# Designing a minibinder against a DUF4440 protein

Our target is a bacterial DUF4440 domain-containing protein.

Target sequence: MKNIITILLLSFSFITYAQHSTQETKVLQLSESLWKAMQQADKQTLVENIAPEAVFVHMGATLVRDKEIEVLQQKGIVLKEVATENTSVRIVGKTAVLLRKLQLTAIVGGNEVVNPFVVTETYTKKGSKWQLLSLSYTKIIY

Starting binder: SSEEERLLEEFMRKMEKFLKAMERVLNNKDGDEEIREVILVILIENMLSEYDQFRRQMRRLRRQQ

Predicted complex (target, then binder):
């Protein structure tokens, strides 16, 4: 009796762990593809993987998805180099929060700036697909 | 000191670049207003960060003297 209950509990824990690890990997892979797409101003990839109602917060100013794509395509903001130091992913239900510590070299209004950030990326799952719902740059003050 | 003069010159050069970038953004009347605002906010925040860094460097030099 006790051995059957123990086996069932271990099996449930293993299945839950494996599913969580797979979803974290999907979110991490999506995040990496989105950073590349933002650096390339790849409108098709961005539209396909960012929720239409998503928002981007730039140190206190906000752009909705289509304006973020527009500023990237117009080169008002150019993500020149994204030097990621670490990432973490937390998944709760259909919500994923990815924290990315990085140093960003960007060209903003034609002027090069270098900033350390923790970027918060929030994802929502619709069906089997994750989509970015918000991305916020939080400047690190040393 | 000559190190203080170097720091001030570097800071002033950086500020000139930021101010020129802001002037270009403000003079682009055909651009999207929300995008212009975000670019200006980013430029201003970076100017403030450069000033804070400059102030900290000057305080450090004065304590060493």

Nothing here is measured: the structures are predictions, and every judgment about binding is drawn from them.

## 1. R24E+V25I+I42P+L43Y

We begin with R24E+V25I+I42P+L43Y, which is expected to be a much weaker binder than the start. Originally, binder Ile42 nestles against target His58, Met59, Ile77 and Val108, while binder Arg24 hydrogen-bonds to the backbone of target Gly109. The candidate cannot be placed reliably on the target. Proline plausibly disrupts the binder's second helix, though the other mutations may contribute.

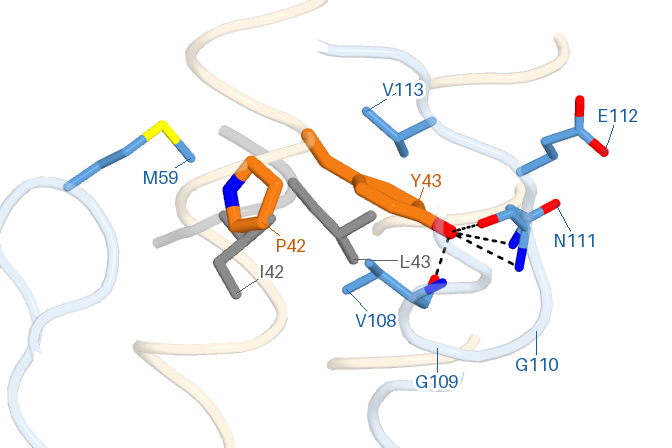
I42P and L43Y near target Met59, Val108 and Asn111, with old side chains gray, new ones orange and target residues blue. Dashes in these pictures mark polar contacts in a single prediction; the discussion ignores those that don't recur across predictions.

## 2. F18L+V38A+I42V

With F18L+V38A+I42V, we expect a binder about as strong as the start, which we keep. Binder Leu18 only grazes target Asn111 and Val113, binder Ala38 retains just target Leu63, and binder Val42 holds target His58 and Val108. These positions seem to tolerate smaller nonpolar side chains.

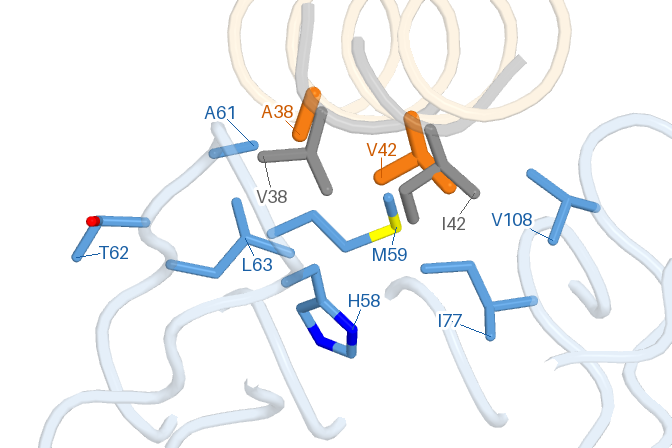
I42V and V38A beside target His58, Leu63 and Val108.

## 3. E34Q+I39V+R56H

E34Q+I39V+R56H is expected to be a stronger binder. Binder Gln34 hydrogen-bonds to target Lys67, which the glutamate only brushed. Binder Val39 gives up target Val71 but keeps Gly76 and Val108, and binder His56 rests on target Ile141, where arginine had no lasting contact. The pose also moves, so we cannot credit any single mutation. This becomes the best design so far, and all three carry forward.

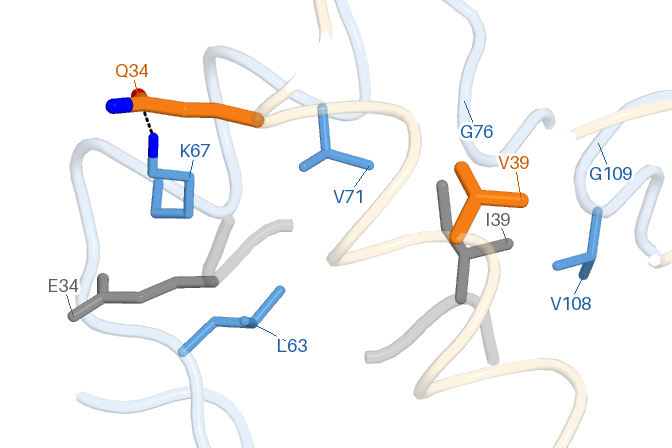
I39V and E34Q with target Lys67, Val71, Gly76 and Val108.

## 4. K17M+I42Y+L43E+E50Y

Next comes K17M+I42Y+L43E+E50Y, expected to be a far weaker binder than the best design so far. Binder Tyr42 and Glu43 gain hydrogen bonds to target His58 and Asn111, respectively. But they lose the old packing against target Ile77 and Val108, respectively, and binder Glu50's salt bridge to target Lys139 disappears. Perhaps the new bonds cannot pay for a disturbed hydrophobic fit.

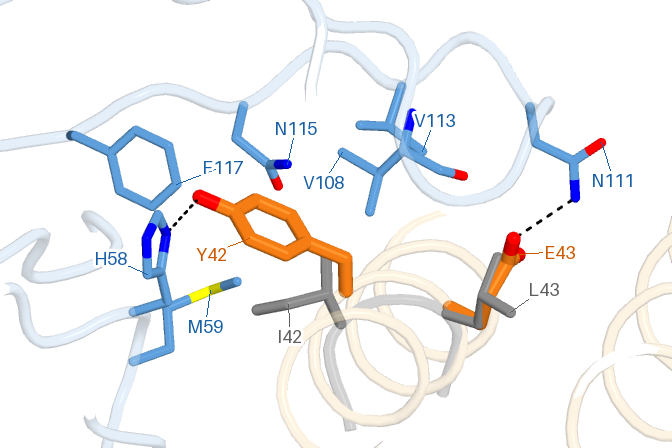
I42Y and L43E near target His58, Val108 and Asn111, with the old binder laid onto the new pose.

## 5. R24Q+E45V+Q53G

R24Q+E45V+Q53G gives what we expect to be a weaker binder. Binder Glu45 and Gln53 had hydrogen-bonded to the target backbone at Gly60 and Tyr142. Valine still touches target Met59, but neither it nor glycine has a polar side chain to replace those bonds, which may explain the decline.

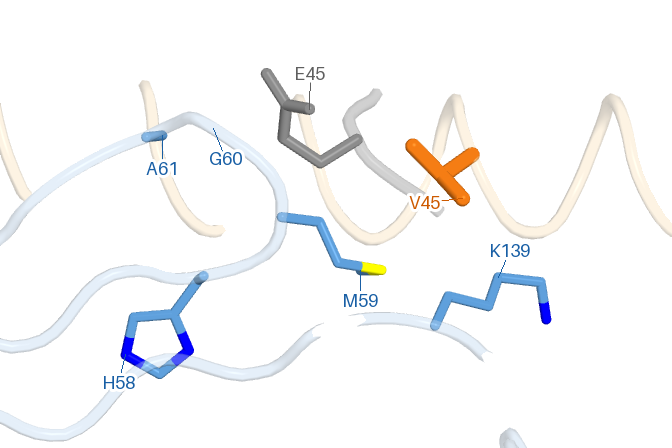
E45V beside target Met59, Gly60 and Lys139.

## 6. K17E+V38A+V39L+L43F

For K17E+V38A+V39L+L43F, the expectation is a weaker binder. Binder Glu17 loses lysine's hydrogen bond to the backbone of target Glu112, and binder Ala38 falls short of target Lys67 and Val71. Binder Leu39 trades target Val108 for Val71, while binder Phe43 adds target Gly109. The extra bulk could be what shifts the pose.

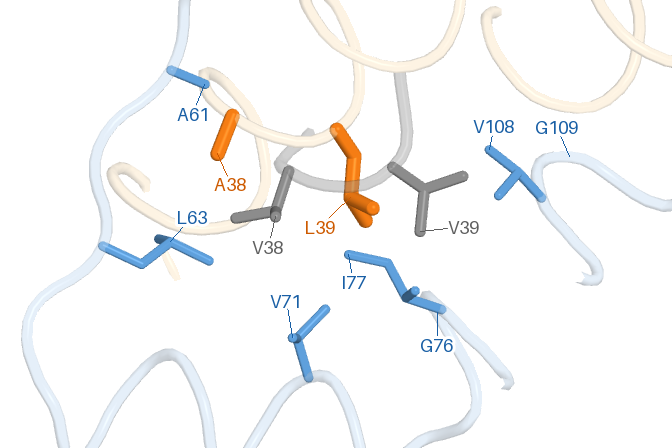
V39L and V38A among target Leu63, Val71, Gly76 and Val108.

## 7. R24H+V41R+E45R

Now take R24H+V41R+E45R, which is expected to be a much weaker binder. Binder Arg41 leans on target Ala61 more than valine did, and binder Arg45 bonds to the target backbone at Met59 instead of Gly60. Contacts persist, then, but neighboring arginines may be too bulky and too positive for this largely uncharged patch.

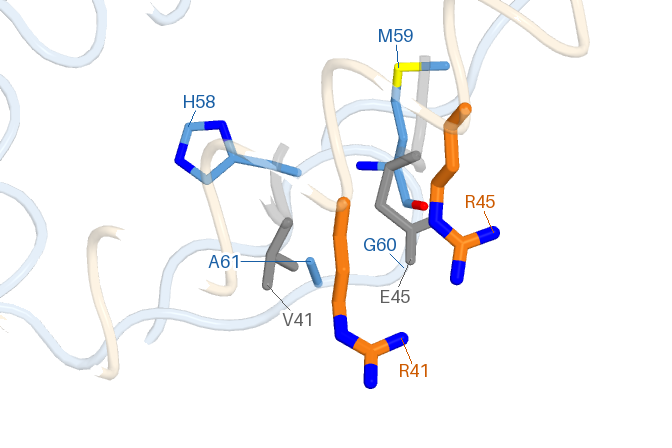
E45R and V41R facing target Met59, Gly60 and Ala61.

## 8. V41F+E45L+E50N

V41F+E45L+E50N is expected to be a weaker binder. Binder Phe41 spreads across target Met59, Gly60 and Ala61. However, binder Leu45 cannot keep the hydrogen bond to target Gly60, and binder Asn50 forfeits the salt bridge to target Lys139. Added nonpolar surface apparently does not make up for those polar links.

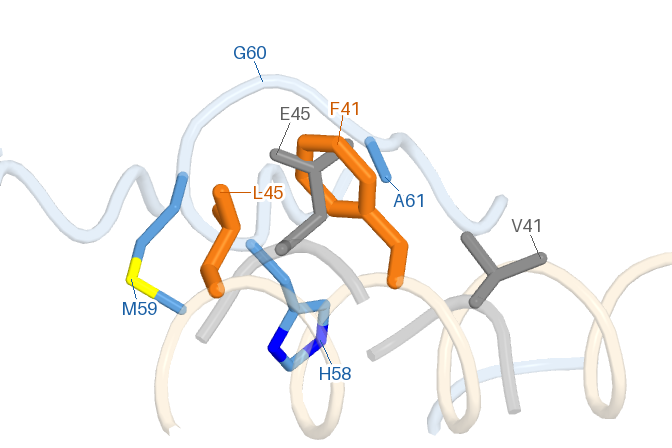
E45L and V41F alongside target Met59, Gly60 and Ala61.

## 9. K17R+R24E+H56M

From K17R+R24E+H56M we expect a weaker binder. Binder Arg17 preserves lysine's charge yet loses its hydrogen bond to the backbone of target Glu112. Binder Met56 lets go of target Ile141, and binder Glu24 finds no stable partner. Loosening both helices may account for the result.

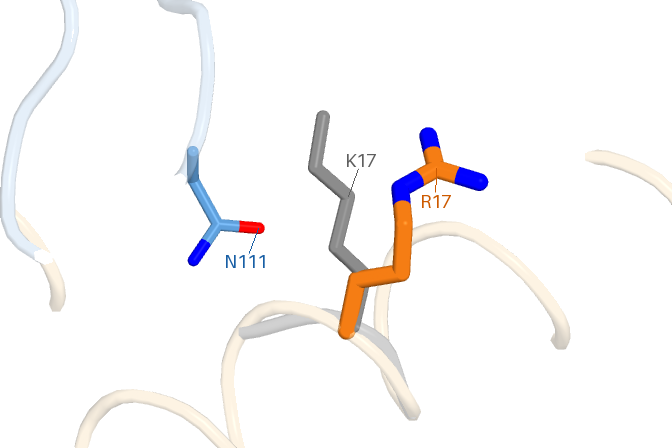
K17R near target Asn111, with the old binder superimposed on the new pose.

## 10. F18Y+R24M+I42F+R60Q

The candidate F18Y+R24M+I42F+R60Q is expected to be a far weaker binder. Binder Tyr18 still sits on target Val113, and binder positions 24 and 60 lose only glancing contacts. Binder Phe42, though, leaves target His58 and Ile77 for Met59 as the pose shifts. Together with the earlier tyrosine, this suggests that an aromatic ring fits poorly here.

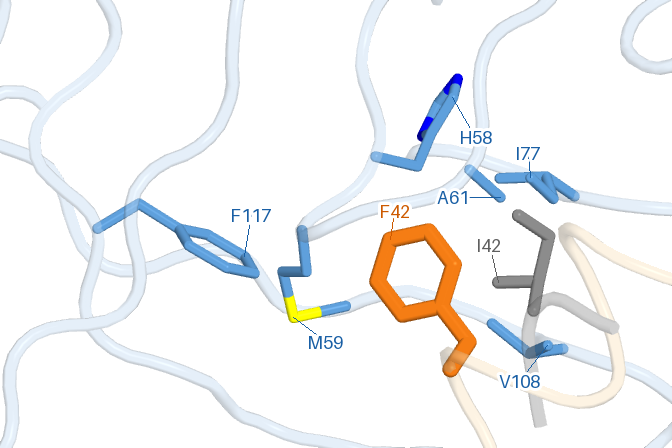
I42F amid target His58, Met59, Ile77 and Val108.

## 11. K17G+D32T+I35V+V38A

With K17G+D32T+I35V+V38A, we expect a stronger binder. In the binder's loop, Asp32 had sat near target Glu70, negative against negative. Neutral Thr32 instead hydrogen-bonds to target Glu70 and Gln74, engaging the latter through its backbone too. Binder Val35 preserves the packing on target Glu70, Val71 and Gln74, while binder Gly17 and Ala38 shed contacts.

Replacing repulsion with hydrogen bonds is an attractive explanation, although D32T is never tested alone. All four mutations carry forward into the new best design so far.

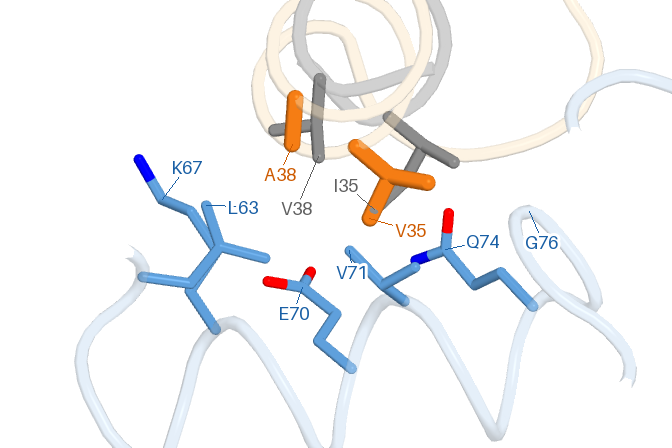
I35V and V38A with target Leu63, Glu70, Val71 and Gln74.

## 12. A21W+V25L+G31K+R60M

A21W+V25L+G31K+R60M is expected to be about as strong a binder as the best design so far, which stays. Binder Trp21 extends from target Asn111 to Gly110, and binder Lys31 lies against target Gln74 and Gly76. Meanwhile, binder Arg24 loses its hydrogen bond to target Gly110, so gains and losses may cancel.

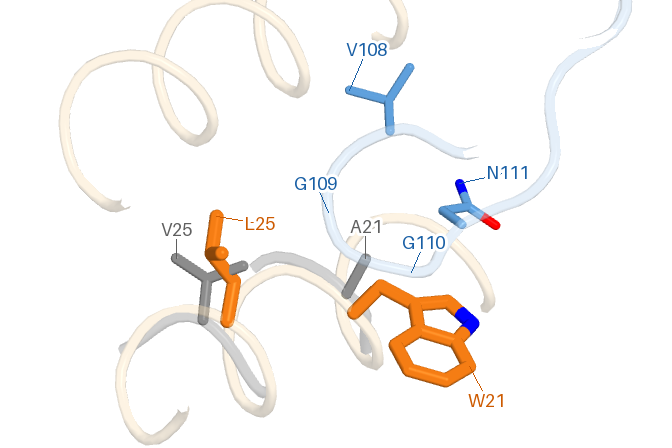
A21W and V25L beside target Gly109, Gly110 and Asn111.

## 13. R24Q+V39F+D52A+R60Y

We expect R24Q+V39F+D52A+R60Y to be a much weaker binder. Binder Gln24 drops arginine's hydrogen bonds to the target backbone at Gly109 and Gly110. Binder Phe39 adds contacts with target Ile77 and Gly109, but the pose moves and binder Thr32 loses its bonds to target Gln74. The ring may act as a wedge where valine fitted.

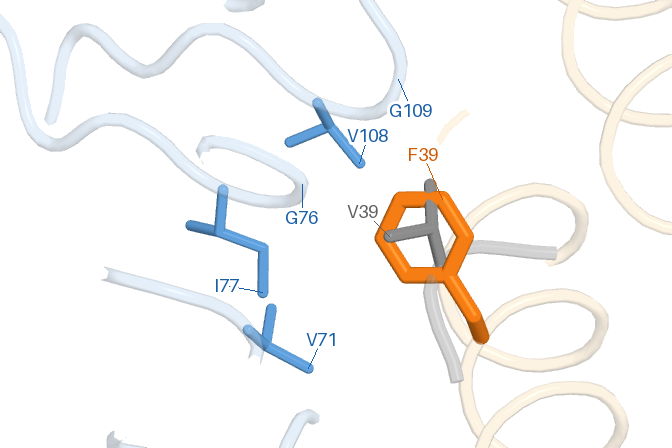
V39F among target Gly76, Ile77, Val108 and Gly109.

## 14. G31K+N46L+S49G

For G31K+N46L+S49G, expected binding is essentially unchanged, and the mutations are not kept. Binder Asn46 and Ser49 had hydrogen-bonded to target Asn115 and Lys139. Those bonds go, possibly offset by binder Leu46 settling against target Met59 and Val108, and by binder Lys31 bonding to the backbone of target Gln74.

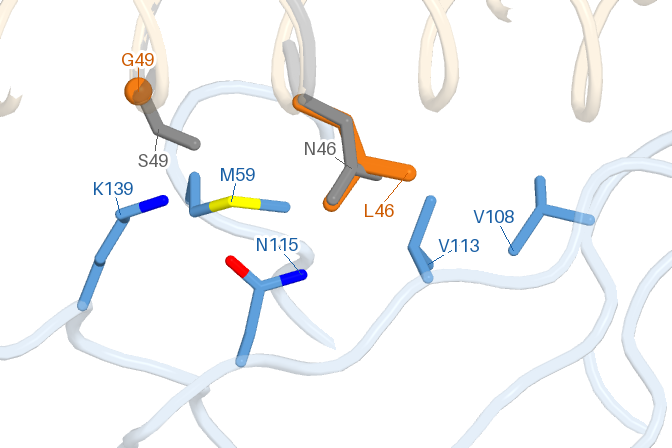
N46L and S49G near target Met59, Val108, Asn115 and Lys139.

## 15. A21Q+G31L+V35R+Q53V

A21Q+G31L+V35R+Q53V is expected to be a far weaker binder. With no trustworthy pose, we can reason only from the old contacts. Binder Val35 fitted against target Glu70, Val71 and Gln74, where arginine may be too long, and valine cannot reproduce binder Gln53's hydrogen bond to target Tyr142.

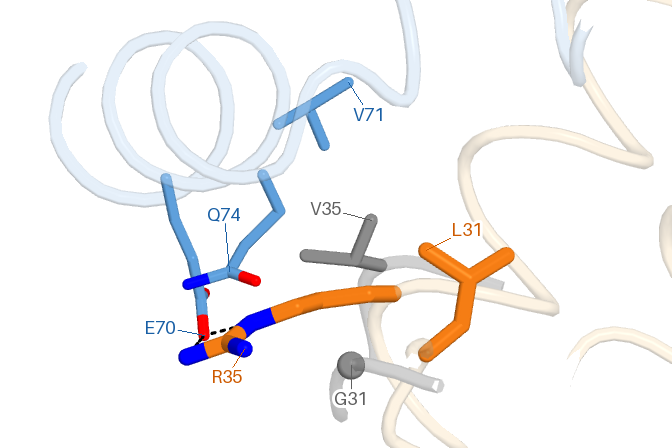
V35R and G31L by target Glu70, Val71 and Gln74.

## 16. L26K+G31K+Q57D

Turning to L26K+G31K+Q57D, we expect a binder of similar strength, so the best design so far stands. Binder position 26 remains off the interface, and position 57 still just skims target Tyr142. Binder Lys31 again bonds to the backbone of target Gln74, apparently for little return, perhaps because restraining a flexible lysine has its own cost.

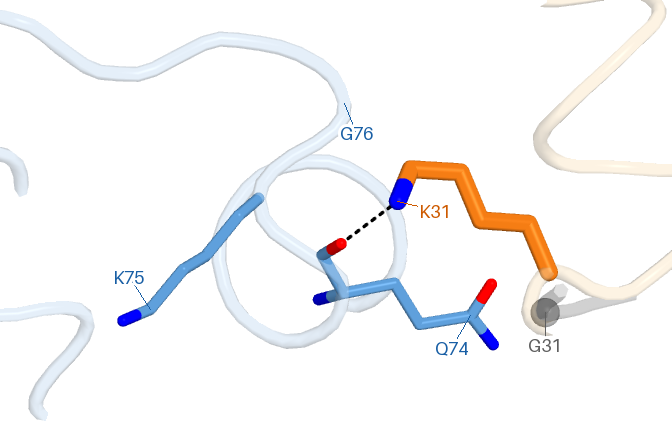
G31K next to target Gln74, Lys75 and Gly76.

## 17. Q34I+A38D+D52I

Q34I+A38D+D52I is expected to be a weaker binder. Binder Ile34 and Ile52 turn marginal contacts with target Lys67 and Ile141 into packing. But binder Asp38 puts a charge against nonpolar target Leu63, where shedding water is probably costly, and binder Thr32 loses its hydrogen bonds to target Gln74.

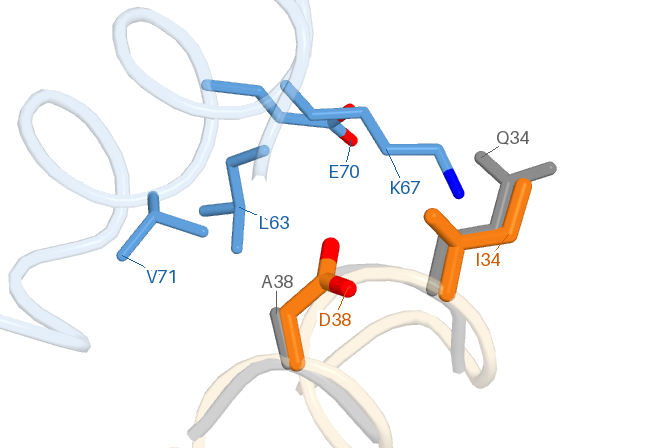
A38D and Q34I facing target Leu63 and Lys67.

## 18. A38E+S49D+E50Q

From A38E+S49D+E50Q we expect a much weaker binder. The salt bridge to target Lys139 passes from binder position 50 to Asp49, while binder Glu45 and Gln53 lose their packing on target Met59 and Ile141. Binder Glu38 again sets an acid against target Leu63, supporting the suspicion that this spot prefers nonpolar company.

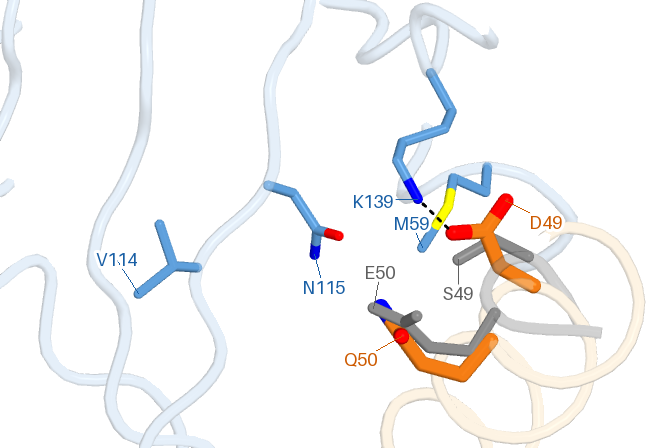
S49D and E50Q near target Met59, Asn115 and Lys139.

## What this target wants from a binder

The best design overall is candidate 11, carrying K17G+D32T+E34Q+I35V+V38A+I39V+R56H. It is expected to be a much stronger binder than the start.

Final binder: SSEEERLLEEFMRKMEGFLKAMERVLNNKDGTEQVREAVLVILIENMLSEYDQFRHQMRRLRRQQ

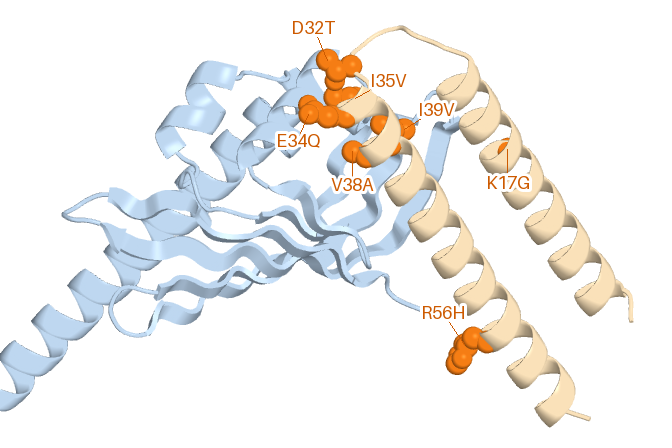
The final complex, with the target pale blue, the binder pale orange and side chains that differ from the start as orange spheres.

Because mutations always come in groups here, our lessons are inferences. The predictions favor compact, nonpolar side chains along the binder's second helix: Val35, Ala38, Val39, Ile42 and Leu43, which together cover target His58, Leu63, Val71, Gly76, Ile77 and Val108.

Around that core, they favor well-placed polar groups. Binder Thr32 offers a neutral hydrogen-bonding partner to target Glu70 and Gln74. Binder Arg24, Glu45 and Gln53 reach the target backbone, binder Glu50 pairs with target Lys139, and binder His56 extends the interface along target Ile141. Binder positions 31 and 46 appear more forgiving.

They disfavor proline or aromatic rings at binder position 42, bulky replacements at 35 and 39, acids at 38, and giving up the polar links at 24, 45, 50 and 53. Above all, the predictions favor a snug core that leaves the surrounding hydrogen bonds intact over larger side chains that simply touch more of the target.